Side-chain recognition between a nanobody and a rhodanese-like protein

The target is a rhodanese-like domain-containing protein from Vulcanisaeta, possibly a single domain of it, with the sequence: MLGTSDVEIDHVPENAVVIDLRSRSEYEAWHYPGAVNVDVDELVSTAEAMGRDKVYVLYCSRGLSSRWGALELRRLGFKAFSIDINRLRRSS

The starting nanobody binder, numbered sequentially like the target, is: EVQLVESGGGLVQAGESLRLSCAASGSVSSFDGAGWYRQPPGKQREGVAAIFLSGETLYAESVKGRFAISKANAKNTVYLQMNSLRPEDTAVYYCKVGIGRAIYWGQGTQVTVSS

Folding the sequences together gives this model.
């Protein structure tokens, strides 16, 4: 049930704000084009600054932080999803 | 004013168990979501386990089968049972709770697992 909830998606929707929750060094080595590197404890404040009219797509290295972060954003009224980083590397 | 009180950390041998607790004080409603992140030495904070209002849980793949998260709503407390501990589990563990629109982080508790 957990890994198959509606919070996970398999592609980045058009005009989505993509957020990379990984470390700065991982982000600098590679990131999805246009992704913003955001620490997990800055996720909500970043989304508040960017607005509720956006769709947020989050990824991390191991899946929990992005799933939990997306669920938190949804609870606060944002449109948010989590995506497996491996789907992003294949589609770039 | 919500304050989080974390406890249960310490130094243990590989294979042993610890139980972390995170209790919210003050006038609080029940948690909308709660759990732990951890920060291993020299690495980024990573999610470990979460439990939501529905009772649904999420676990990092590296801890599935070894860690169990639970909550006691009447005490506004979330627990993390950590079994079969490994040196890789060494980290500062931070409780994170959601109450309404607010998110709170604990101060962190050190867990050290020696081989």
């Amino acid at each position: 049930m957990l890994g198959t909830s509606d919070v996970e998606i398999d592609h980045v929707p058009e005009n989505a704000v993509v957020i990379d929750l990984r470390s700065r060094s991982e982000y600098e080595a590679w990131h999805y084009p246009g992704a913003v590197n955001v620490d997990v404890d800055e996720l909500v404040s970043t989304a508040e600054a960017m607005g509720r009219d956006k769709v947020y797509v989050l990824y991390c290295s191991r899946g929990l932080s992005s799933r939990w972060g997306a669920l938190e954003l949804r609870r606060l009224g944002f449109k948010a999803f989590s995506i497996d980083i491996n789907r992003l590397r294949r589609s770039s | 004013e919500v304050q989080l009180v974390e406890s249960g950390g310490g130094l243990v041998q590989a294979g042993e168990s610890l139980r972390l607790s995170c209790a919210a004080s003050g006038s609080v409603s029940s948690f909308d979501g709660a759990g732990w992140y951890r920060q291993p030495p020299g690495k980024q904070r990573e999610g470990v386990a979460a439990i939501f209002l529905s009772g649904e849980t999420l676990y990092a793949e590296s801890v599935k089968g070894r860690f169990a998260i639970s909550k006691a709503n009447a005490k506004n407390t979330v627990y993390l049972q950590m079994n079969s501990l490994r040196p890789e589990d060494t980290a500062v563990y931070y409780c994170k709770v959601g109450i309404g629109r607010a998110i709170y982080w604990g101060q962190g508790t050190q867990v050290t697992v020696s081989s």

All structures and outcomes described here are predictions from modeled target–binder complexes, not measurements.

The first step is Asp32Val/Glu56Gln/Leu58Phe, and the predicted effect is strongly negative. In the starting binder, Asp32 of CDR1 forms a salt bridge with target Arg75, while in CDR2 Leu58 rests against target Leu64 and Glu56 grazes target Leu2. The variant cannot be placed reliably on the target. Valine cannot pair with a charge and phenylalanine needs more room than leucine, so either could contribute.

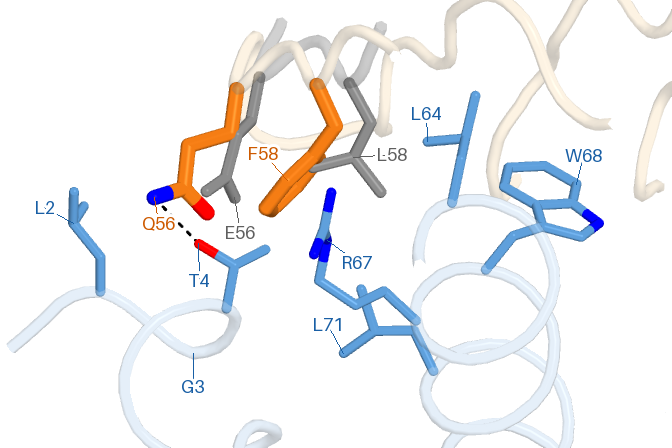
Leu58Phe and Glu56Gln near target Leu2, Leu64 and Trp68, with old side chains gray, new ones orange and target residues blue, as in all close-ups. Dashes in these pictures mark polar contacts in a single prediction; the discussion ignores those that don't recur across predictions.

Gly35Glu/Gly98Gln/Gly100Trp, also made from the starting design, is expected to be a much weaker binder. Binder Gly35 lies at the edge of target Trp68. In CDR3, Gly98 skims target Arg75 and Gly100 hydrogen-bonds to it through the backbone. No dependable complex emerges. Replacing three glycines adds bulk and restricts the backbone, which may disturb the fit.

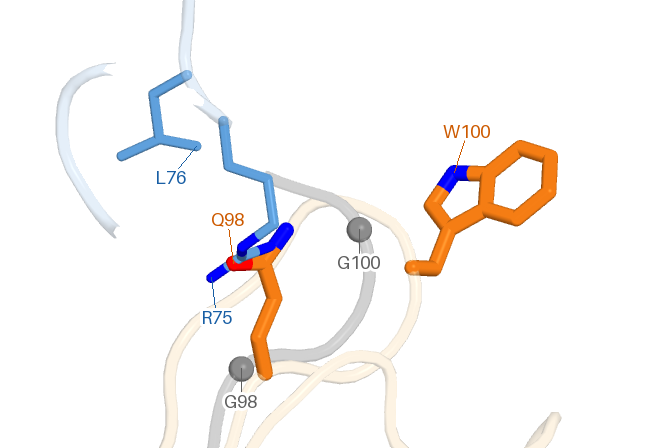
Gly98Gln and Gly100Trp, overlaid on the earlier pose, beside target Arg75 and Leu76.

Tyr59Leu/Arg101Tyr is predicted to be harmful. Binder Tyr59 only brushes target Leu64 and Arg67, while binder Arg101 leans on target Leu76 and lies near the like charge of target Arg52. Removing that repulsion might seem useful, but the variant's binding mode is uncertain and the old contacts do not explain the loss. The starting design stays.

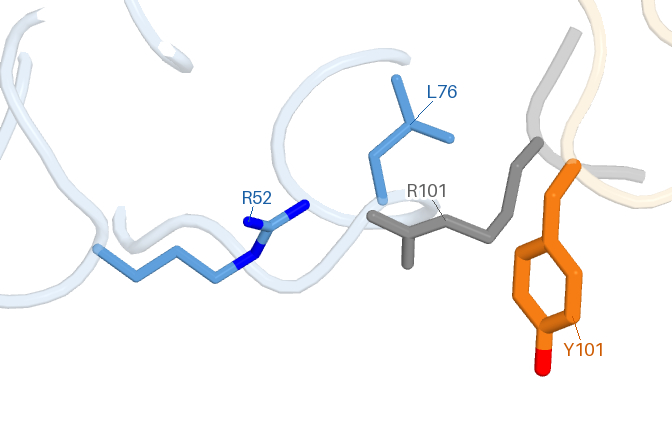
Arg101Tyr with target Arg52 and Leu76.

For Gly33Asn/Gly98Arg/Ala102Arg, the predicted effect is positive. Binder Gly33 has no lasting contact, whereas Asn33 hydrogen-bonds to target Trp68 and Glu72. Arg98 in CDR3 lies along the same glutamate and forms a salt bridge with it; binder position 102 stays clear of the target. The pose shifts, so that binder Tyr37 leaves target Val40 and takes over from binder Gly47 in hydrogen-bonding to target Ser65, and binder Leu58 reaches target Trp68. Supplying partners for the acidic Glu72 is a plausible source of the gain, though the substitutions are not separated here. This becomes the best design so far.

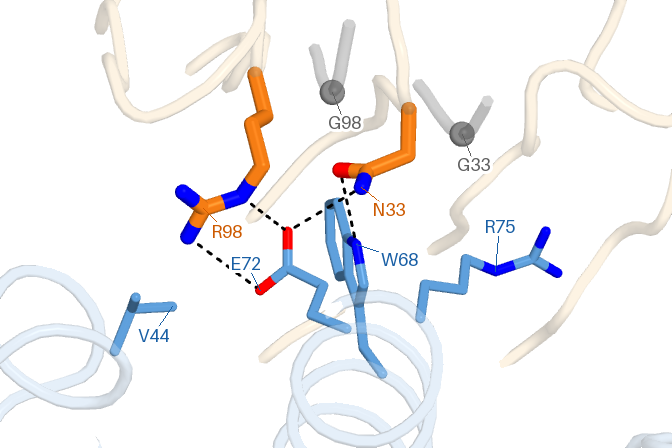
Gly98Arg and Gly33Asn with target Val44, Trp68, Glu72 and Arg75.

Leu53Arg/Tyr59Leu, both in CDR2, is predicted to be helpful. Binder Leu53 makes no persistent contact, and Arg53 comes close to the like charge of target Arg75. Leu59 only grazes target Leu64 and Arg67, where Tyr59 has a backbone hydrogen bond to Arg67. Binder Glu56 gains a contact with target Gly3, but these changes offer little explanation for the improvement. Both substitutions are carried forward.

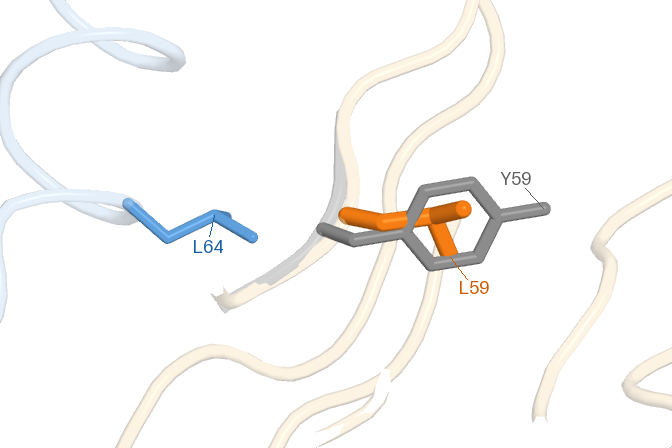
Tyr59Leu beside target Leu64.

With Leu58Lys/Leu59Ile, the predicted effect is strongly negative. Binder Leu58 now nestles among target Thr4, Leu64, Arg67, Trp68 and Leu71, while Leu59 is peripheral. The variant has no trustworthy placement. Lysine would bring a positive charge into a largely nonpolar patch next to an arginine, making it the likelier cause, although isoleucine is not tested alone.

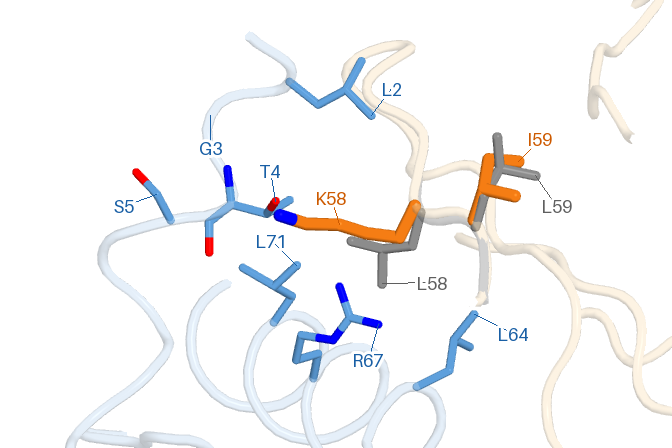
Leu58Lys and Leu59Ile, overlaid on the earlier pose, near target Thr4, Leu64, Arg67 and Leu71.

Arg53Asp is expected to give a stronger binder. Where binder Arg53 faces target Arg75 with a like charge, Asp53 forms a salt bridge. Neighboring binder Phe52 also comes to rest against Arg75, while binder Glu56 loses its contact with target Gly3. As this is the only substitution, turning repulsion into attraction is the natural reading. Asp53 joins the best design so far.

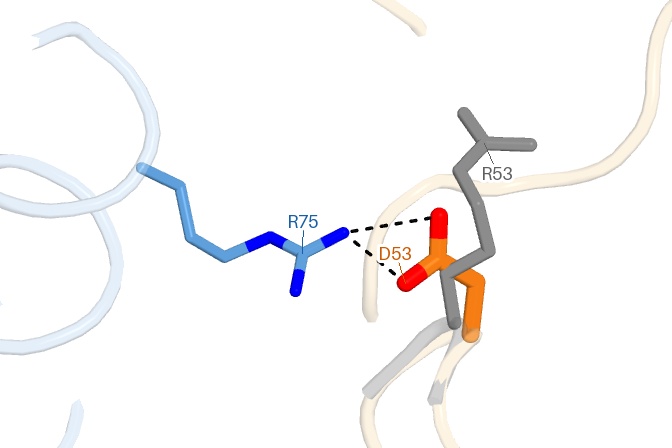
Arg53Asp with target Arg75.

Phe52Ile is predicted to be very harmful. The ring of binder Phe52 in CDR2 spans target Trp68, Leu71 and Arg75, and isoleucine reaches only Leu71. The pose shifts, breaking the hydrogen bonds from binder Asn33 to target Trp68 and from binder Tyr37 to target Ser65, as well as the salt bridge between binder Glu46 and target Arg62. Being hydrophobic is apparently insufficient here; the reach and flat face of the ring seem to matter.

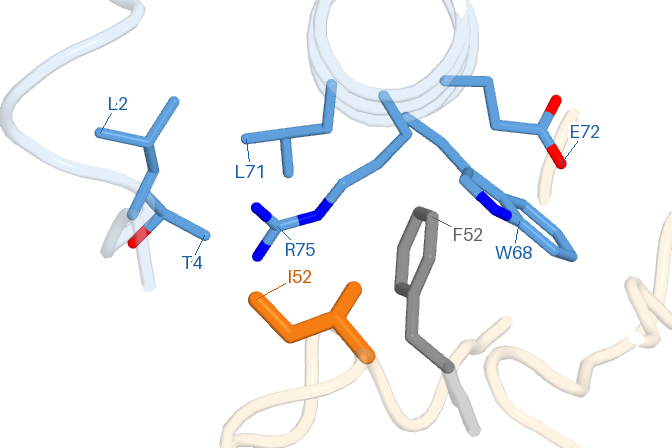
Phe52Ile with target Trp68, Leu71, Glu72 and Arg75.

Asn33Ser/Phe52Trp/Leu59Asp is expected to be a far weaker binder. Binder Trp52 keeps the contacts of phenylalanine and adds a hydrogen bond to target Glu72. Binder Ser33, however, bonds only to Glu72 and no longer to target Trp68, while Asp59 remains marginal. Binder Tyr37 loses target Ser65, and binder Lys96 loses its salt bridge to target Glu72. The blame cannot be assigned, but extra contacts at one position can evidently accompany a poorer predicted interface.

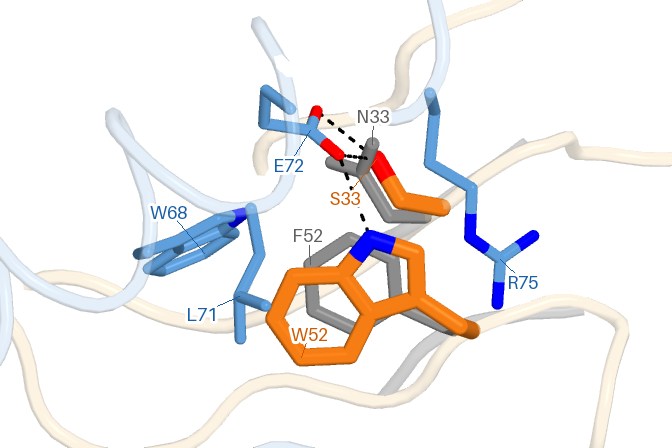
Phe52Trp and Asn33Ser with target Trp68, Leu71, Glu72 and Arg75.

Leu59Tyr/Arg98Gly restores two starting residues, and the predicted effect is sharply negative. Binder position 59 touches the target only lightly with either side chain, but Gly98 gives up the salt bridge to target Glu72. The hydrogen bonds from binder Asn33 to that glutamate and from binder Tyr37 to target Ser65 also disappear. A new salt bridge between binder Arg45 and target Asp41 does not compensate, which suggests that the network around Glu72 matters more.

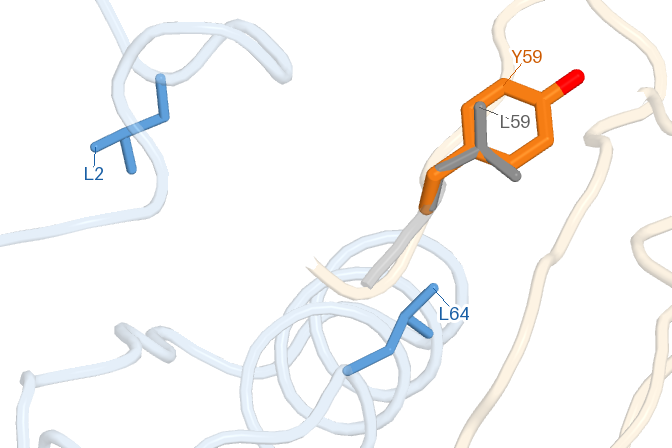
Leu59Tyr near target Leu2 and Leu64.

The next step, Asp32Gln/Glu56Thr/Arg98Asp, is predicted to be highly harmful. Binder Asp32 and Glu56 have only glancing contacts, with target Arg75 and Leu71 respectively, whereas Arg98 pairs with target Glu72. Modeling yields no reliable complex. Aspartate would set one acid against another, the most evident liability in this group.

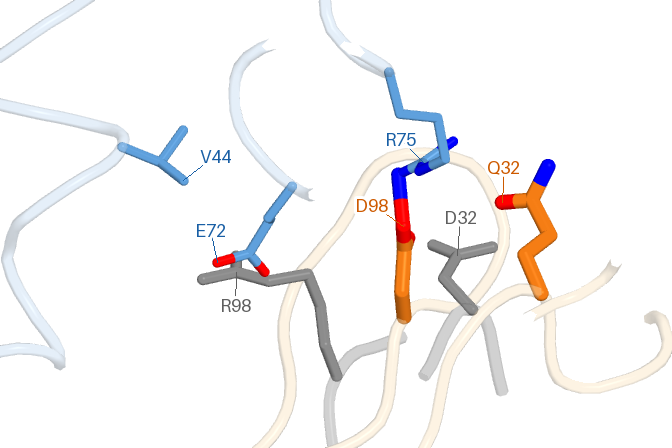
Arg98Asp and Asp32Gln with target Val44, Glu72 and Arg75.

Thr57Leu/Arg98Tyr is expected to bind much more weakly. Binder Thr57 in CDR2 has no sustained contact to lose, but tyrosine at 98 cannot reproduce the salt bridge to target Glu72. The variant's position on the target is unresolved. The result fits a need for positive charge at 98 rather than mere bulk, though Leu57 may contribute.

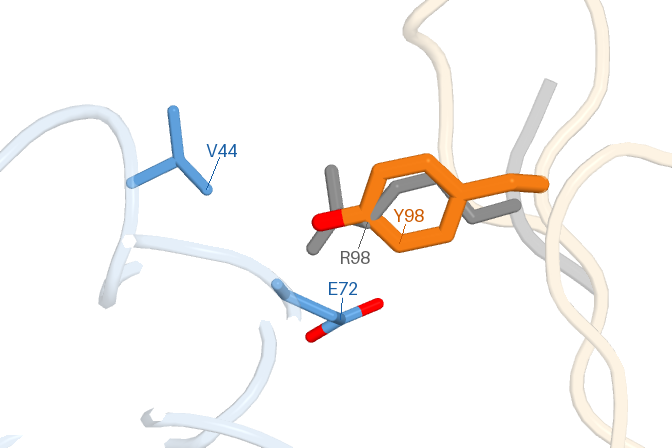
Arg98Tyr, overlaid on the earlier pose, with target Val44 and Glu72.

For Ala50Leu/Phe52Glu/Lys96Glu, the predicted effect is strongly negative. All three original binder residues lie against target Trp68, and Lys96 of CDR3 also pairs with target Glu72. No credible arrangement is found for the variant. Leucine may crowd the tryptophan, Glu52 replaces a ring with a charge, and Glu96 would face another acid; any of these could suffice.

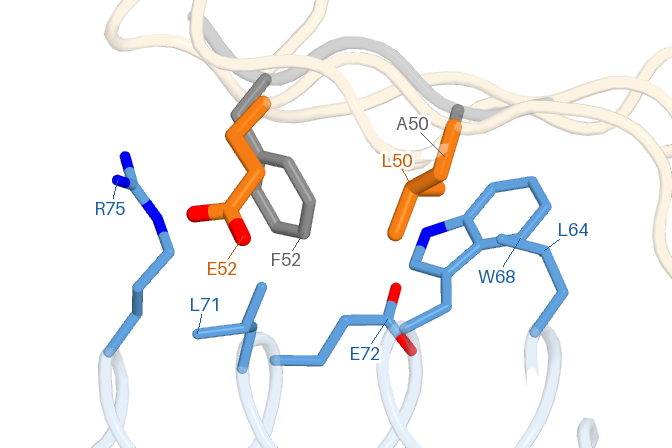
Phe52Glu and Ala50Leu, overlaid on the earlier pose, with target Trp68, Leu71, Glu72 and Arg75.

Leu58Val is predicted to be very harmful. Binder Leu58 fits against target Arg67, Trp68 and Leu71, and with valine the complex is no longer well defined. Valine is also nonpolar, but it is shorter and branches closer to the backbone, so it probably cannot fill the same space. Together with the variants containing phenylalanine or lysine here, this suggests a site selective for leucine's shape.

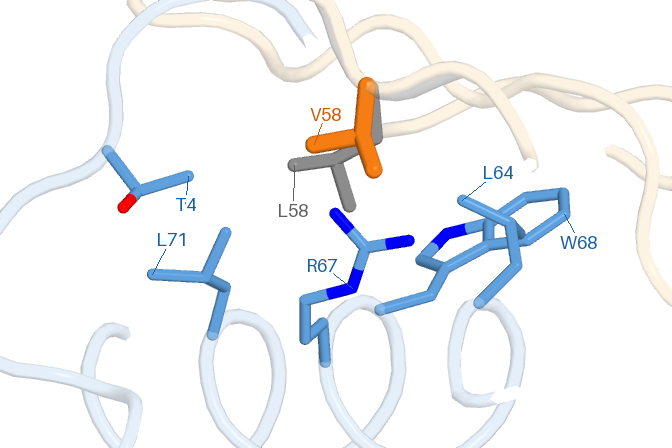
Leu58Val, overlaid on the earlier pose, with target Thr4, Leu64, Arg67, Trp68 and Leu71.

Thr57Ser is predicted to be harmless, leaving the design about as good as before. Neither side chain at this binder position engages the target consistently, so the lost methyl group probably has little role in recognition. The best design so far keeps Thr57.

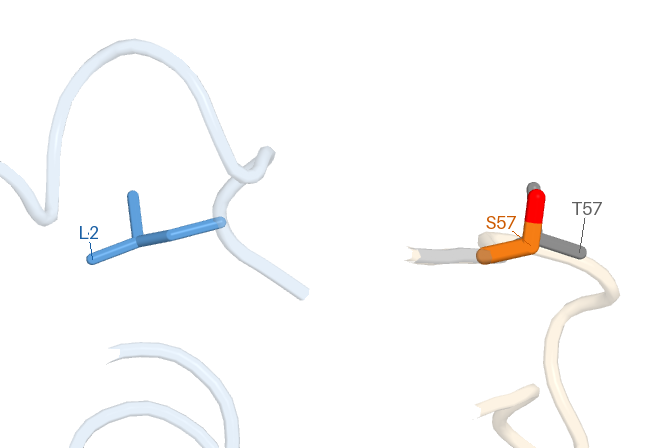
Thr57Ser with target Leu2.

Phe52Thr is expected to produce a much weaker binder. It removes the ring that lies across target Trp68, Leu71 and Arg75, and no convincing binding mode remains. Like isoleucine, the small, branched threonine presumably cannot cover this broad surface.

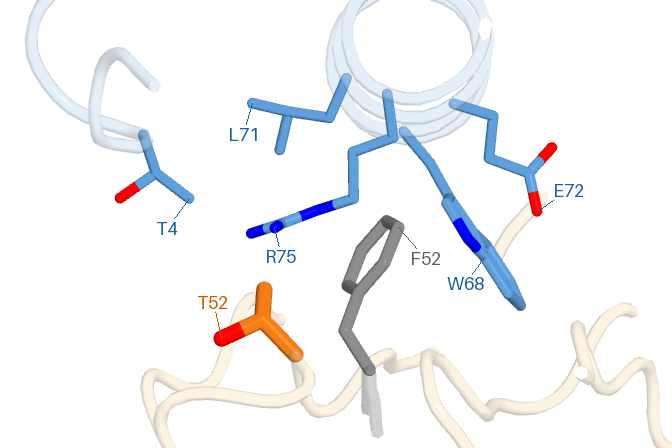
Phe52Thr with target Trp68, Leu71, Glu72 and Arg75.

With Ile103Asn, the predicted effect is positive. Binder Ile103 in CDR3 presses a nonpolar side chain against target Asp41, whereas Asn103 hydrogen-bonds to it. Binder Arg98 also gains contact with target Val44. Binder Lys96 loses its salt bridge to target Glu72 and binder Asn33 fits less closely against that residue, but giving the aspartate a polar partner appears to outweigh these losses. This variant becomes the best design so far.

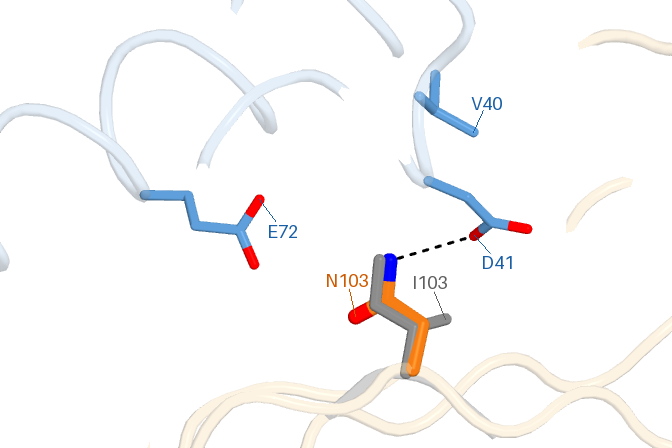
Ile103Asn with target Val40, Asp41 and Glu72.

Asp53Glu/Glu56Met is predicted to be severely harmful. Binder Asp53 pairs with target Arg75, and binder Glu56 now lies against target Leu2. The variant cannot be positioned with confidence. Glutamate keeps the charge at 53 but extends it farther, and methionine removes a charge at 56. The old contacts do not reveal which matters, or why the loss is so large.

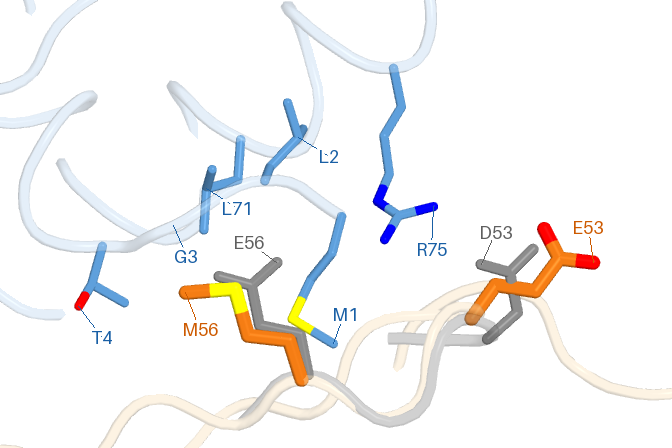
Glu56Met and Asp53Glu, overlaid on the earlier pose, with target Leu2, Leu71 and Arg75.

Arg98Gly on its own has a strongly negative predicted effect. Binder Arg98 touches target Val44 and forms a salt bridge with target Glu72, and glycine does neither. Farther away, binder Tyr37 loses its hydrogen bond to target Ser65, binder Phe52 leaves target Arg75, and binder Leu59 loses its backbone bond to target Arg67. A few contacts of the starting design return without making up the loss. This step isolates the value of Arg98, which seems to steady the interface well beyond its own contacts.

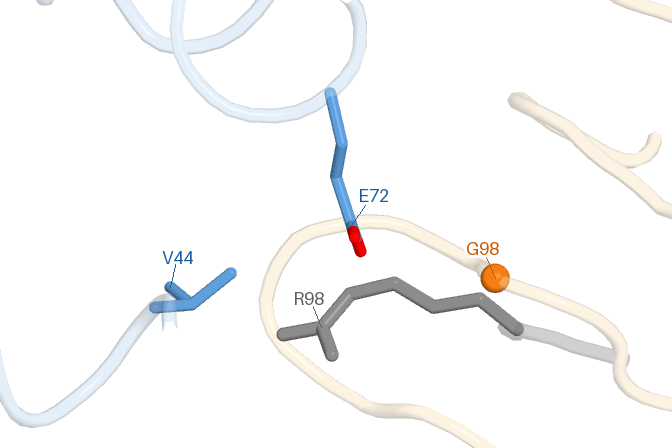
Arg98Gly with target Val44 and Glu72.

The best design overall carries Gly33Asn/Leu53Asp/Tyr59Leu/Gly98Arg/Ala102Arg/Ile103Asn. Its interface is modeled with confidence, and it is expected to be a much stronger binder than the starting design. Its sequence is: EVQLVESGGGLVQAGESLRLSCAASGSVSSFDNAGWYRQPPGKQREGVAAIFDSGETLLAESVKGRFAISKANAKNTVYLQMNSLRPEDTAVYYCKVRIGRRNYWGQGTQVTVSS

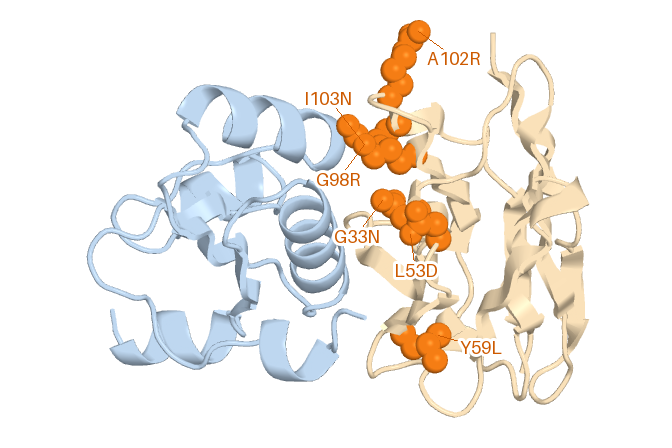
The whole final complex, with the target pale blue, the binder pale orange and side chains that differ from the start as orange spheres.

The predictions favor a binder that covers the helical patch around target Trp68 and Leu71 with closely fitted nonpolar side chains: phenylalanine at 52 and leucine at 58, supported by Ala50, Tyr37 and Lys96. Around this center they favor partners for the target's charges. Binder Arg98 and Asn33 meet target Glu72, binder Asp53 meets target Arg75, and binder Asn103 meets target Asp41. The final model adds salt bridges from binder Arg45, Glu46 and Arg101 to target Asp39, Arg62 and Glu48 respectively, and binder Trp105 lies over target Val40 and Asp41, although no step tests these individually.

The predictions most clearly disfavor shrinking binder positions 52 or 58 to side chains that branch near the backbone, removing the arginine at 98, and facing target Arg75 with a positive charge at 53. Larger or charged residues at 52 and 58 also fare poorly, but are seen only in combinations. Binder position 57 accepts serine as readily as threonine, and the individual worth of Leu59 and Arg102 remains unsettled.